Researcher: The target is ribonuclease P protein component 2 from unclassified Candidatus Heimdallarchaeota: MMVTITRDRYVVISIITKEIGVNVQSIKTKVWHTYQKLYGISGSSSAGLYFEHFDENLQSGIIRCSHDSLPSLLTTLALITRVDDKDVLLYPSYVSGVINKAKKYLSKS

The starting nanobody, numbered sequentially rather than by an antibody scheme, is: QVQLQESGGGLVQPGGSLRLSCAASGRTGSIIATSWFRQAPGKEREFVAVAIEGEPSPFYADSVQGRFTVSRDDAKNTVYLQMNSLKPEDTAVYYCAIALEDDDGDIPAYWGQGTQVTVSS

Co-folded model of the target and the binder:
């Protein structure tokens, strides 16, 4: 019996804003809620969204998703223009199937 | 290394049209995502449009919906922003960003240097 293993994709995002104090937890919540509004409970439950390595000082982070959900995540990120009533852009600067490549890209800023 | 060259900007009267081009050179990978942003003097860079491989249609900022259209020519690794019914509020430097899949299956993103669009009587 062959089991198909879902592949993970790691999206490095840059948080682009002139606003001070954009809260990382608020960004996570906004991404999750926007994704769910666009793709429903069924879509969001299969997306495998997980937020790692978010750093307020670097204004960046990594979002993990399933391979099949990558286009939906990229769309979600592009549609977010405000978090906590502050103007922000969540720009996907790099995507990899290998977490260490994504982490290395974070350090390049 | 990949570089993006934006072109097609300029001065146009209100109600006019422009087509911006963004050509990627240095690599022949597949375009995964195309984004357009703009920045008016003294303002933050703002989202204009995005087209993502695997999504049925592009998404647009409310301020440009129905007036702007994204498209691409994969043979030329070039993406376009058709801007119709231009308004003075559309005056800005326009930036393209292209995410290209490389040979390892990773998807780096690249920014253009920007092209000026001025809508004035």
């Amino acid at each position: 019996m062959m089991v198909t293993i879902t592949r993970d994709r790691y999206v490095v995002i840059s948080i682009i804003t002139k606003e001070i104090g954009v809260n990382v937890q608020s960004i996570k919540t906004k991404v999750w809620h926007t994704y769910q509004k666009l793709y429903g409970i069924s879509g969001s439950s299969s997306a495998g969204l997980y937020f790692e390595h978010f750093d307020e000082n670097l204004q960046s982070g990594i979002i993990r998703c399933s391979h099949d959900s990558l286009p939906s995540l990229l769309t979600t990120l592009a549609l977010i223009t405000r978090v906590d009533d502050k103007d922000v852009l969540l720009y996907p600067s790099y995507v990899s199937g290998v977490i260490n490549k994504a982490k290395k890209y974070l350090s390049k800023s | 290394q990949v570089q993006l060259q934006e072109s097609g900007g300029g001065l146009v009267q209100p109600g006019g049209s422009l087509r911006l081009s963004c050509a990627a050179s240095g690599r022949t990978g597949s375009i995964i995502a195309t984004s357009w942003f703009r920045q008016a003097p003294g303002k933050e860079r703002e989202f204009v449009a995005v087209a993502i491989e695997g999504e049925p249609s592009p998404f647009y900022a409310d301020s440009v919906q129905g007036r702007f259209t994204v498209s691409r020519d994969d043979a030329k690794n070039t993406v376009y922003l058709q801007m119709n019914s231009l308004k003075p509020e559309d005056t800005a430097v326009y930036y393209c960003a292209i995410a290209l899949e490389d040979d390892d299956g990773d998807i780096p993103a690249y920014w253009g240097q920007g092209t000026q669009v001025t809508v004035s009587s």

Modeller: All structures and binding effects here come from computed models of the complex, not from measurements.

Researcher: What does A99L in the binder's CDR3 do?

Modeller: The modelled interaction gets stronger, and this variant becomes the working design. Alanine has no consistent contact, whereas leucine reaches target L74 and P92, probably filling a hydrophobic space that a methyl group leaves open.

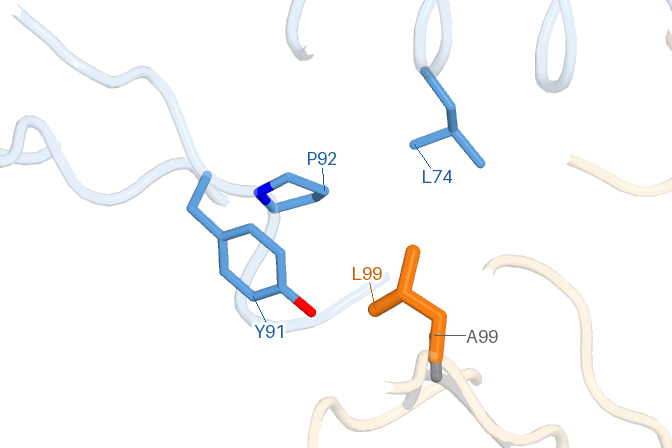
A99L beside target L74, Y91 and P92, with the old side chain gray, the new one orange and target residues blue. Each close-up shows one of several predicted models, with close polar atoms joined by dashes; the text goes by what most predictions agree on, which may be fewer bonds.

Researcher: And E55D/L99I, in CDR2 and CDR3?

Modeller: Predicted binding is much weaker. Binder E55 hydrogen-bonds to target Y39 and rests against P71, while binder L99 meets target L74 and P92. The variant cannot be placed reliably. A shorter acid or a beta-branched side chain may fit poorly, but their effects are inseparable here.

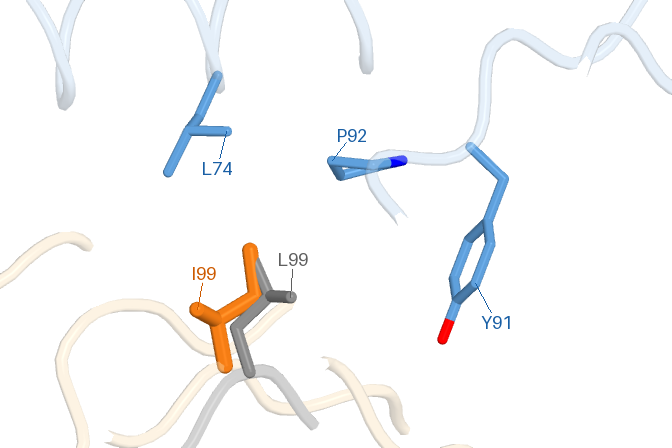
L99I beside target L74, Y91 and P92.

Researcher: What about D104P/D106L in CDR3?

Modeller: The modelled interaction weakens sharply, with no dependable binding arrangement. Binder D104 only grazes target K101, but D106 forms a salt bridge with it and hydrogen-bonds to target Y94 and S96. Leucine's side chain can do neither, though proline could also distort the loop.

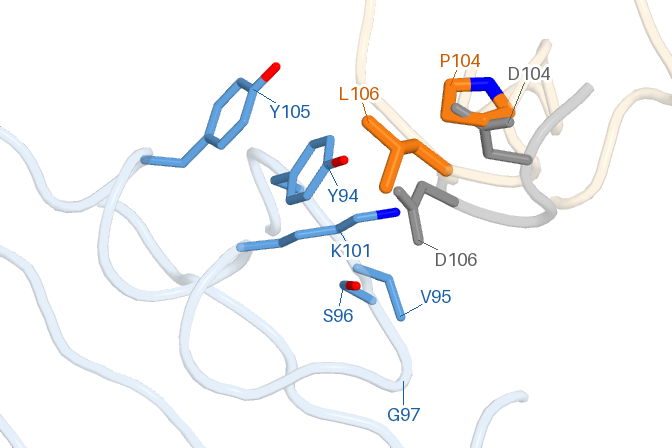
D104P/D106L laid onto the earlier design's pose, near target Y94, S96 and K101.

Researcher: How does A97L/A109F, also in CDR3, fare?

Modeller: It gives a far weaker modelled interaction. Both alanines lie against target Y91, and binder A109 also shares a backbone hydrogen bond with target S93. No trustworthy placement emerges for the variant, suggesting too little room against this strand for one or both larger residues.

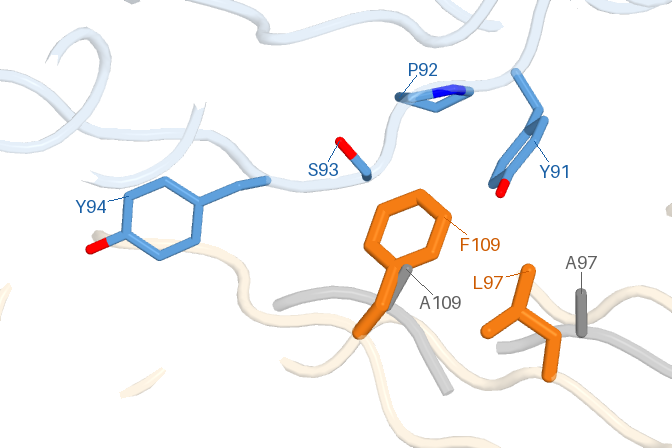
A97L/A109F beside target Y91 and S93.

Researcher: What happens with S30R/I107Y, in CDR1 and CDR3?

Modeller: The modelled interaction strengthens, and both edits join the working design. Binder position 30 has no stable target contact before or after. Tyrosine 107, like isoleucine, leans on target V95 and hydrogen-bonds to it through the backbone. These contacts do not explain the gain, and neither edit can be credited alone.

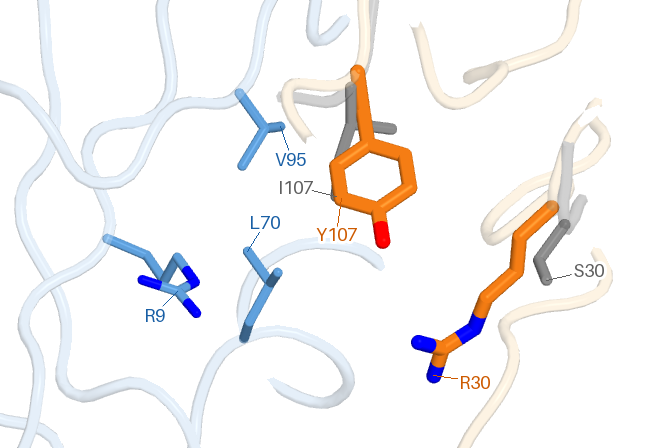
S30R/I107Y with target R9, L70 and V95.

Researcher: Suppose a CDR1 edit accompanies a return to isoleucine, as A33V/Y107I?

Modeller: Predicted binding becomes much weaker. Valine meets target L74, which alanine only brushes, and isoleucine keeps the contacts with target V95. Binder framework residue R45 loses target L89. Added bulk at 33 might shift the binder, but removing the tyrosine may matter too.

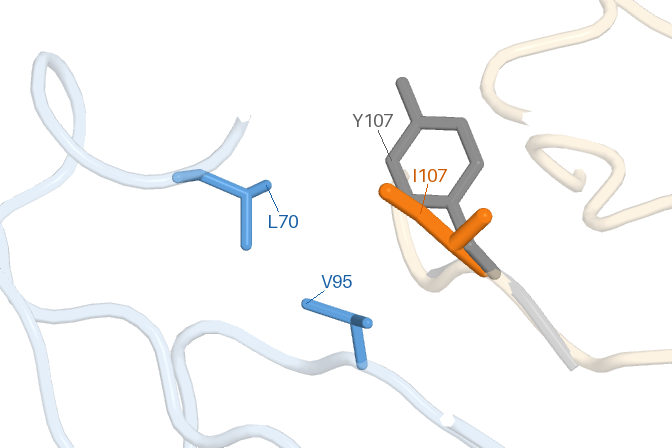
Y107I beside target L70 and V95.

Researcher: What does P108M do in CDR3?

Modeller: The modelled interaction is about as strong, so proline stays. Methionine keeps target Y94 and reaches target Y105. Elsewhere, binder E44, G105 and Y107 gain contacts with target D87, R9 and L70 respectively, while binder L99 loses target P92. The wider contact brings no net benefit.

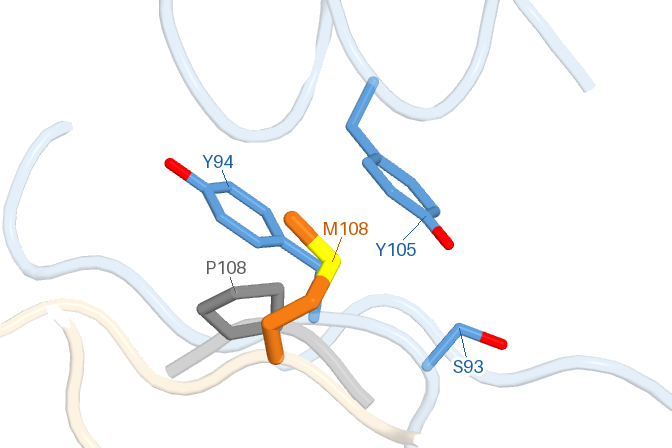
P108M beside target Y94 and Y105.

Researcher: And A33F/P108L?

Modeller: That pair greatly weakens the modelled interaction. Phenylalanine spreads across target L74, A78 and P92, leucine trades target Y94 for Y105, and binder R45 loses target L89. Both variants that enlarge A33 fare badly, which hints at crowding, although neither isolates that edit.

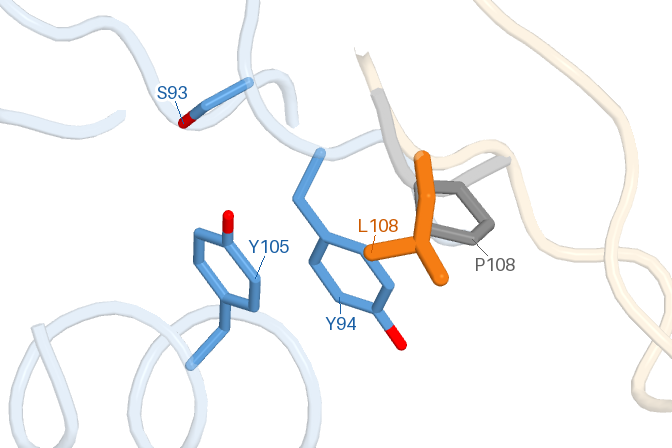
P108L beside target Y94 and Y105.

Researcher: What comes of I52Y in CDR2?

Modeller: A much weaker predicted interaction. Isoleucine sits against P71 and L74 on a target helix. Tyrosine contacts target L74 and T75 and hydrogen-bonds to the L74 backbone, but leaves P71, and binder E55 loses its bond to target Y39. The ring may be too large to seat well here.

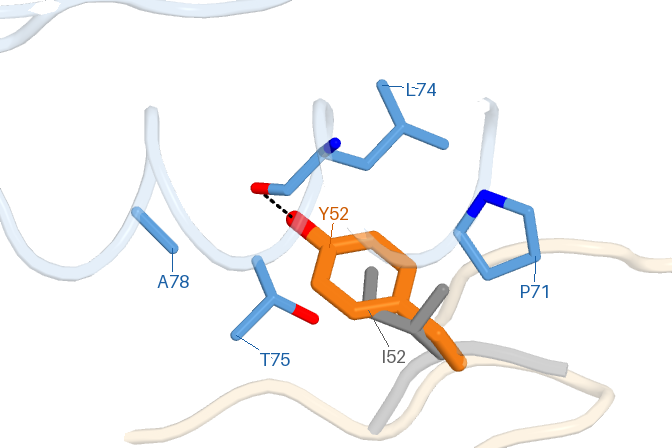
I52Y beside target P71, L74 and T75.

Researcher: How about A109P in CDR3?

Modeller: Modelled binding falls steeply. Proline has no backbone NH to donate, and the hydrogen bond with target S93 disappears. It touches target S93 and Y94 but leaves Y91. Despite some new contacts elsewhere, binder R45 loses target L89 and binder E55 loses target Y39 and P71, suggesting that replacing this alanine disturbs the wider fit.

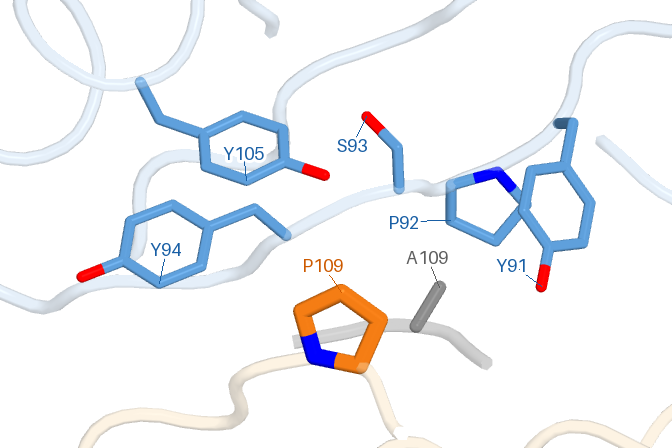
A109P beside target Y91, S93 and Y94.

Researcher: Back in CDR2, what does I52V do?

Modeller: Predicted strength hardly changes, and the working design keeps isoleucine. Valine retains target P71 and L74 and adds T75, while binder E44 gains target D87. A compact, branched hydrophobic residue seems sufficient against this helix.

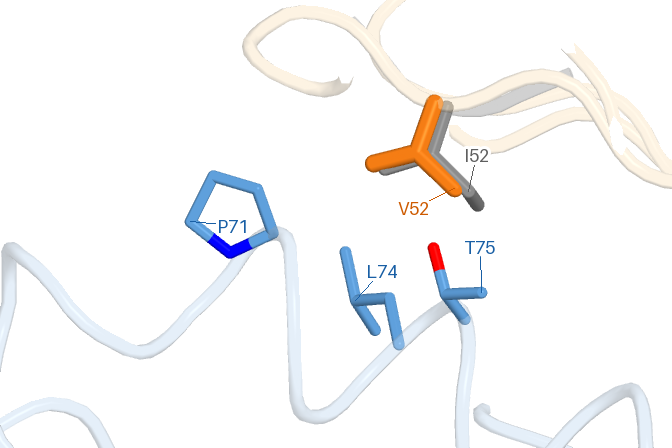
I52V beside target P71, L74 and T75.

Researcher: And F59W, also in CDR2?

Modeller: The modelled interaction holds level, so the edit is not carried forward. Tryptophan covers target T75 and L79 as phenylalanine does and extends to L38. There appears to be room for a larger ring, but no reward for it.

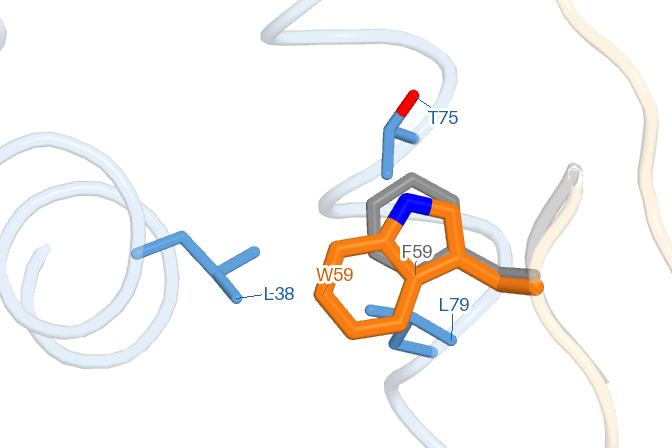
F59W beside target L38, T75 and L79.

Researcher: What happens with L99F in CDR3?

Modeller: The modelled interaction gets far weaker, and the binder's position becomes uncertain. Leucine fits against target L74 and P92. Since it outperforms both alanine and phenylalanine, the space probably suits a medium-sized aliphatic chain and cannot take a rigid ring.

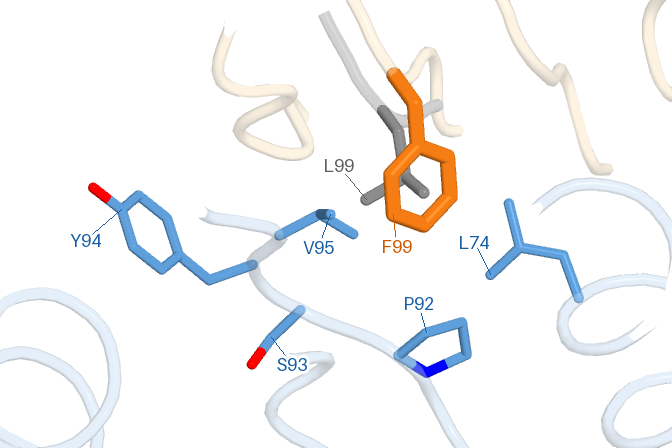
L99F beside target L74 and P92.

Researcher: What about D106F/P108K in the same loop?

Modeller: Predicted binding drops a long way, with no credible arrangement of the complex. Phenylalanine cannot reproduce aspartate's polar bonds to target Y94, S96 and K101. Lysine replaces the proline lying against target Y94 and may bring positive charge near K101. Either edit could contribute.

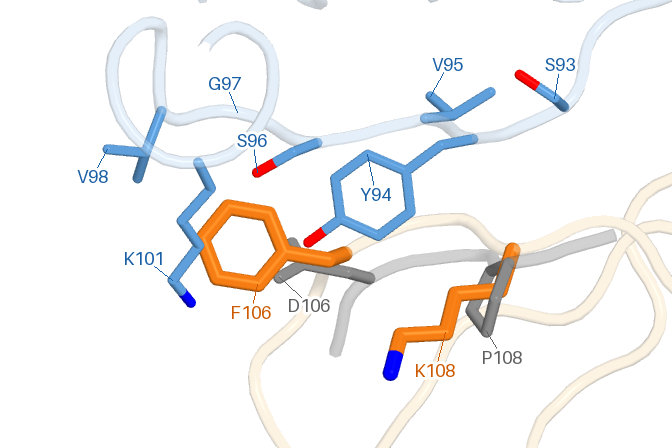
D106F/P108K laid onto the earlier design's pose, near target Y94, S96 and K101.

Researcher: How does A109Q compare?

Modeller: It leaves the modelled interaction much weaker. Glutamine keeps alanine's contacts with target Y91 and S93, including the backbone bond, and adds a hydrogen bond to the target P92 backbone. Yet binder R45 loses target L89, and binder E55 its bond to target Y39. Accommodating a larger residue here plausibly costs contacts farther away.

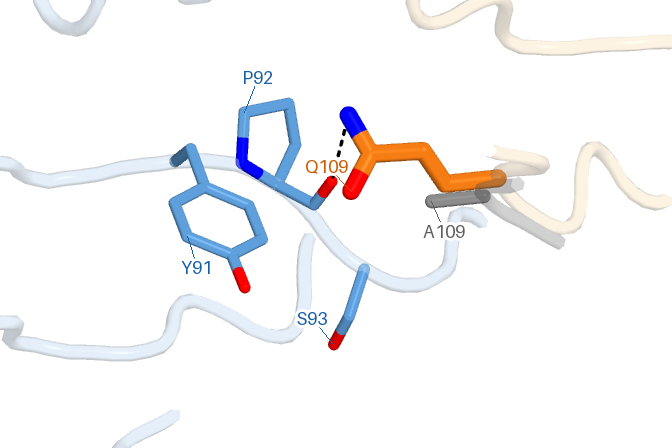
A109Q beside target Y91, P92 and S93.

Researcher: What does V50L/F59A do in CDR2?

Modeller: Modelled strength is roughly unchanged, and neither edit is kept. Leucine adds target L74 to valine's contact with A78, while alanine only skims target T75 and L79. Binder Y107 gains target L70, but binder E55 and L99 lose their links to target Y39 and P92 respectively. The ring at 59 may be dispensable, or leucine may compensate.

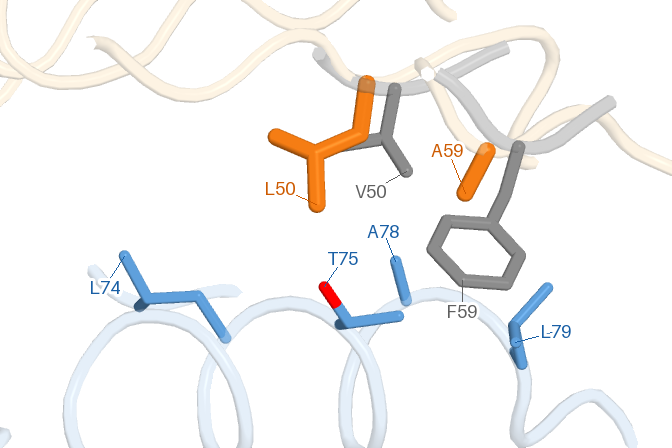
V50L/F59A beside target L74, T75, A78 and L79.

Researcher: And E55F/D106R, across CDR2 and CDR3?

Modeller: The predicted interaction is far weaker, and no reliable placement is found. Phenylalanine cannot make glutamate's hydrogen bonds to target Y39 and S72, and arginine puts a positive charge where aspartate pairs with target K101. Both are plausible causes.

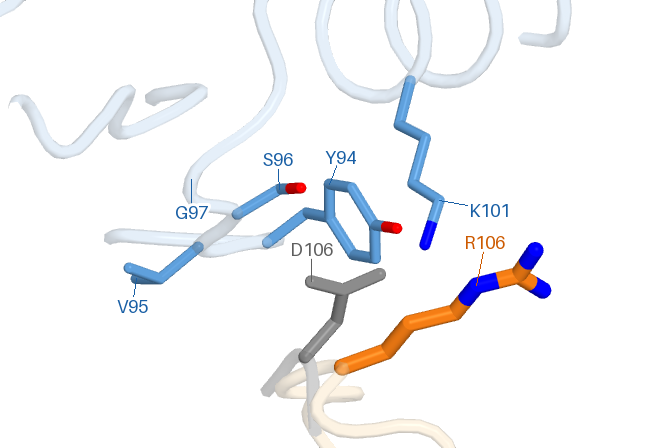
D106R laid onto the earlier design's pose, near target Y94, S96 and K101.

Researcher: What about E55I/D106E at those same positions?

Modeller: Modelled binding again weakens greatly. Isoleucine keeps target P71 but gives up T75 and the bonds to Y39 and S72. Glutamate preserves the salt bridge to target K101 and the bond to S96, but hydrogen-bonds to the G97 backbone instead of Y94. Binder R45 also loses target L89. Keeping the charge at 106 is not enough in this pair.

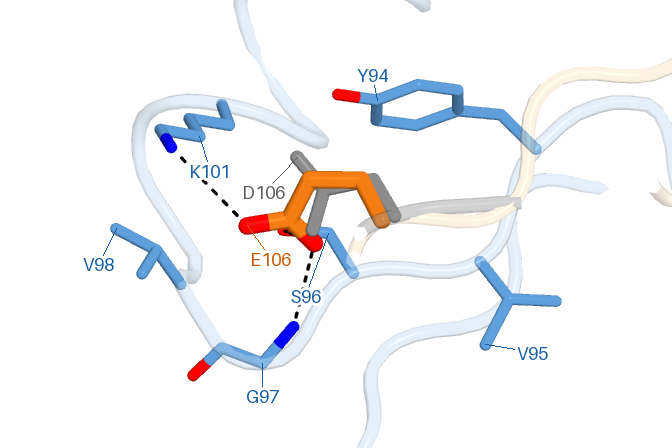
D106E beside target Y94, S96, G97 and K101.

Researcher: How does S35D/D104N, in CDR1 and CDR3, fare?

Modeller: The modelled interaction stays about the same, and the working design is unchanged. Aspartate 35 makes fuller contact with target Y91 than serine does. Position 104 remains at the fringe of target K101, consistent with its charge mattering little.

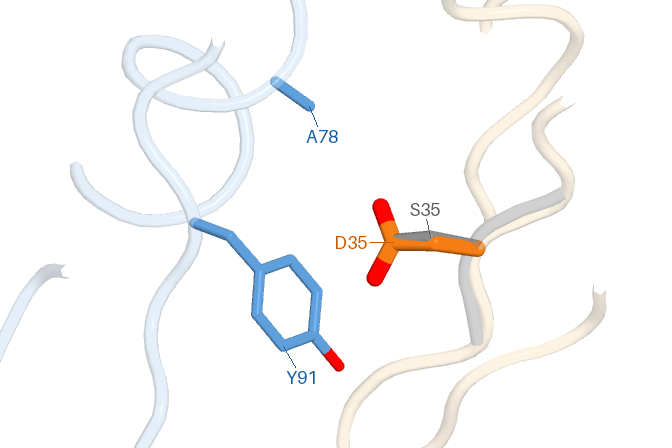
S35D beside target A78 and Y91.

Researcher: Which design is best overall, and what does this target want from a binder?

Modeller: The best carries S30R/A99L/I107Y and has a confidently predicted interface, with a much stronger modelled interaction than the start: QVQLQESGGGLVQPGGSLRLSCAASGRTGRIIATSWFRQAPGKEREFVAVAIEGEPSPFYADSVQGRFTVSRDDAKNTVYLQMNSLKPEDTAVYYCAILLEDDDGDYPAYWGQGTQVTVSS

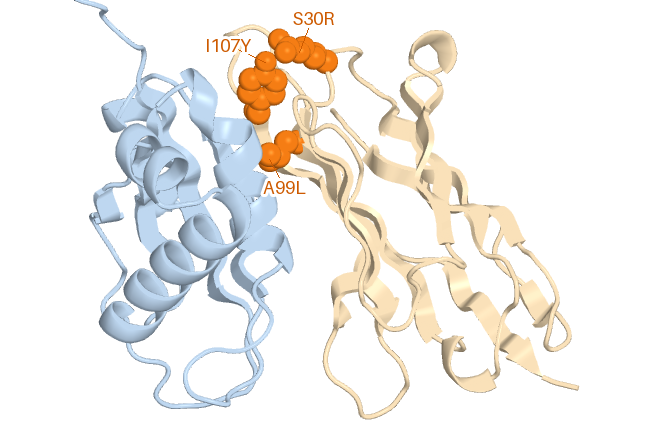
The final complex, with the target pale blue, the binder pale orange and side chains that differ from the start as orange spheres.

Modeller: The predictions favor a CDR3 lying closely along the target strand from Y91 to S96, with binder positions 107 and 109 making backbone hydrogen bonds to target V95 and S93. They favor alanine at 109, leucine at 99 against target L74 and P92, and keeping the small A97 alongside framework F37 and W111 at target Y91. Binder Y107 is favored together with R30.

On the target helix spanning P71 to L79, the models prefer isoleucine or valine at binder position 52. They also support keeping binder E55 for target Y39 and S72, and binder D106 for target Y94, S96 and K101, although that evidence comes from paired edits. Binder positions 35, 50, 59, 104 and 108 tolerate some changes without gain.

The predictions argue against phenylalanine at 99, tyrosine at 52, proline or larger residues at 109 and, less certainly, extra bulk at 33 or 97. They favor side chains sized to the available space over those that merely add contacts.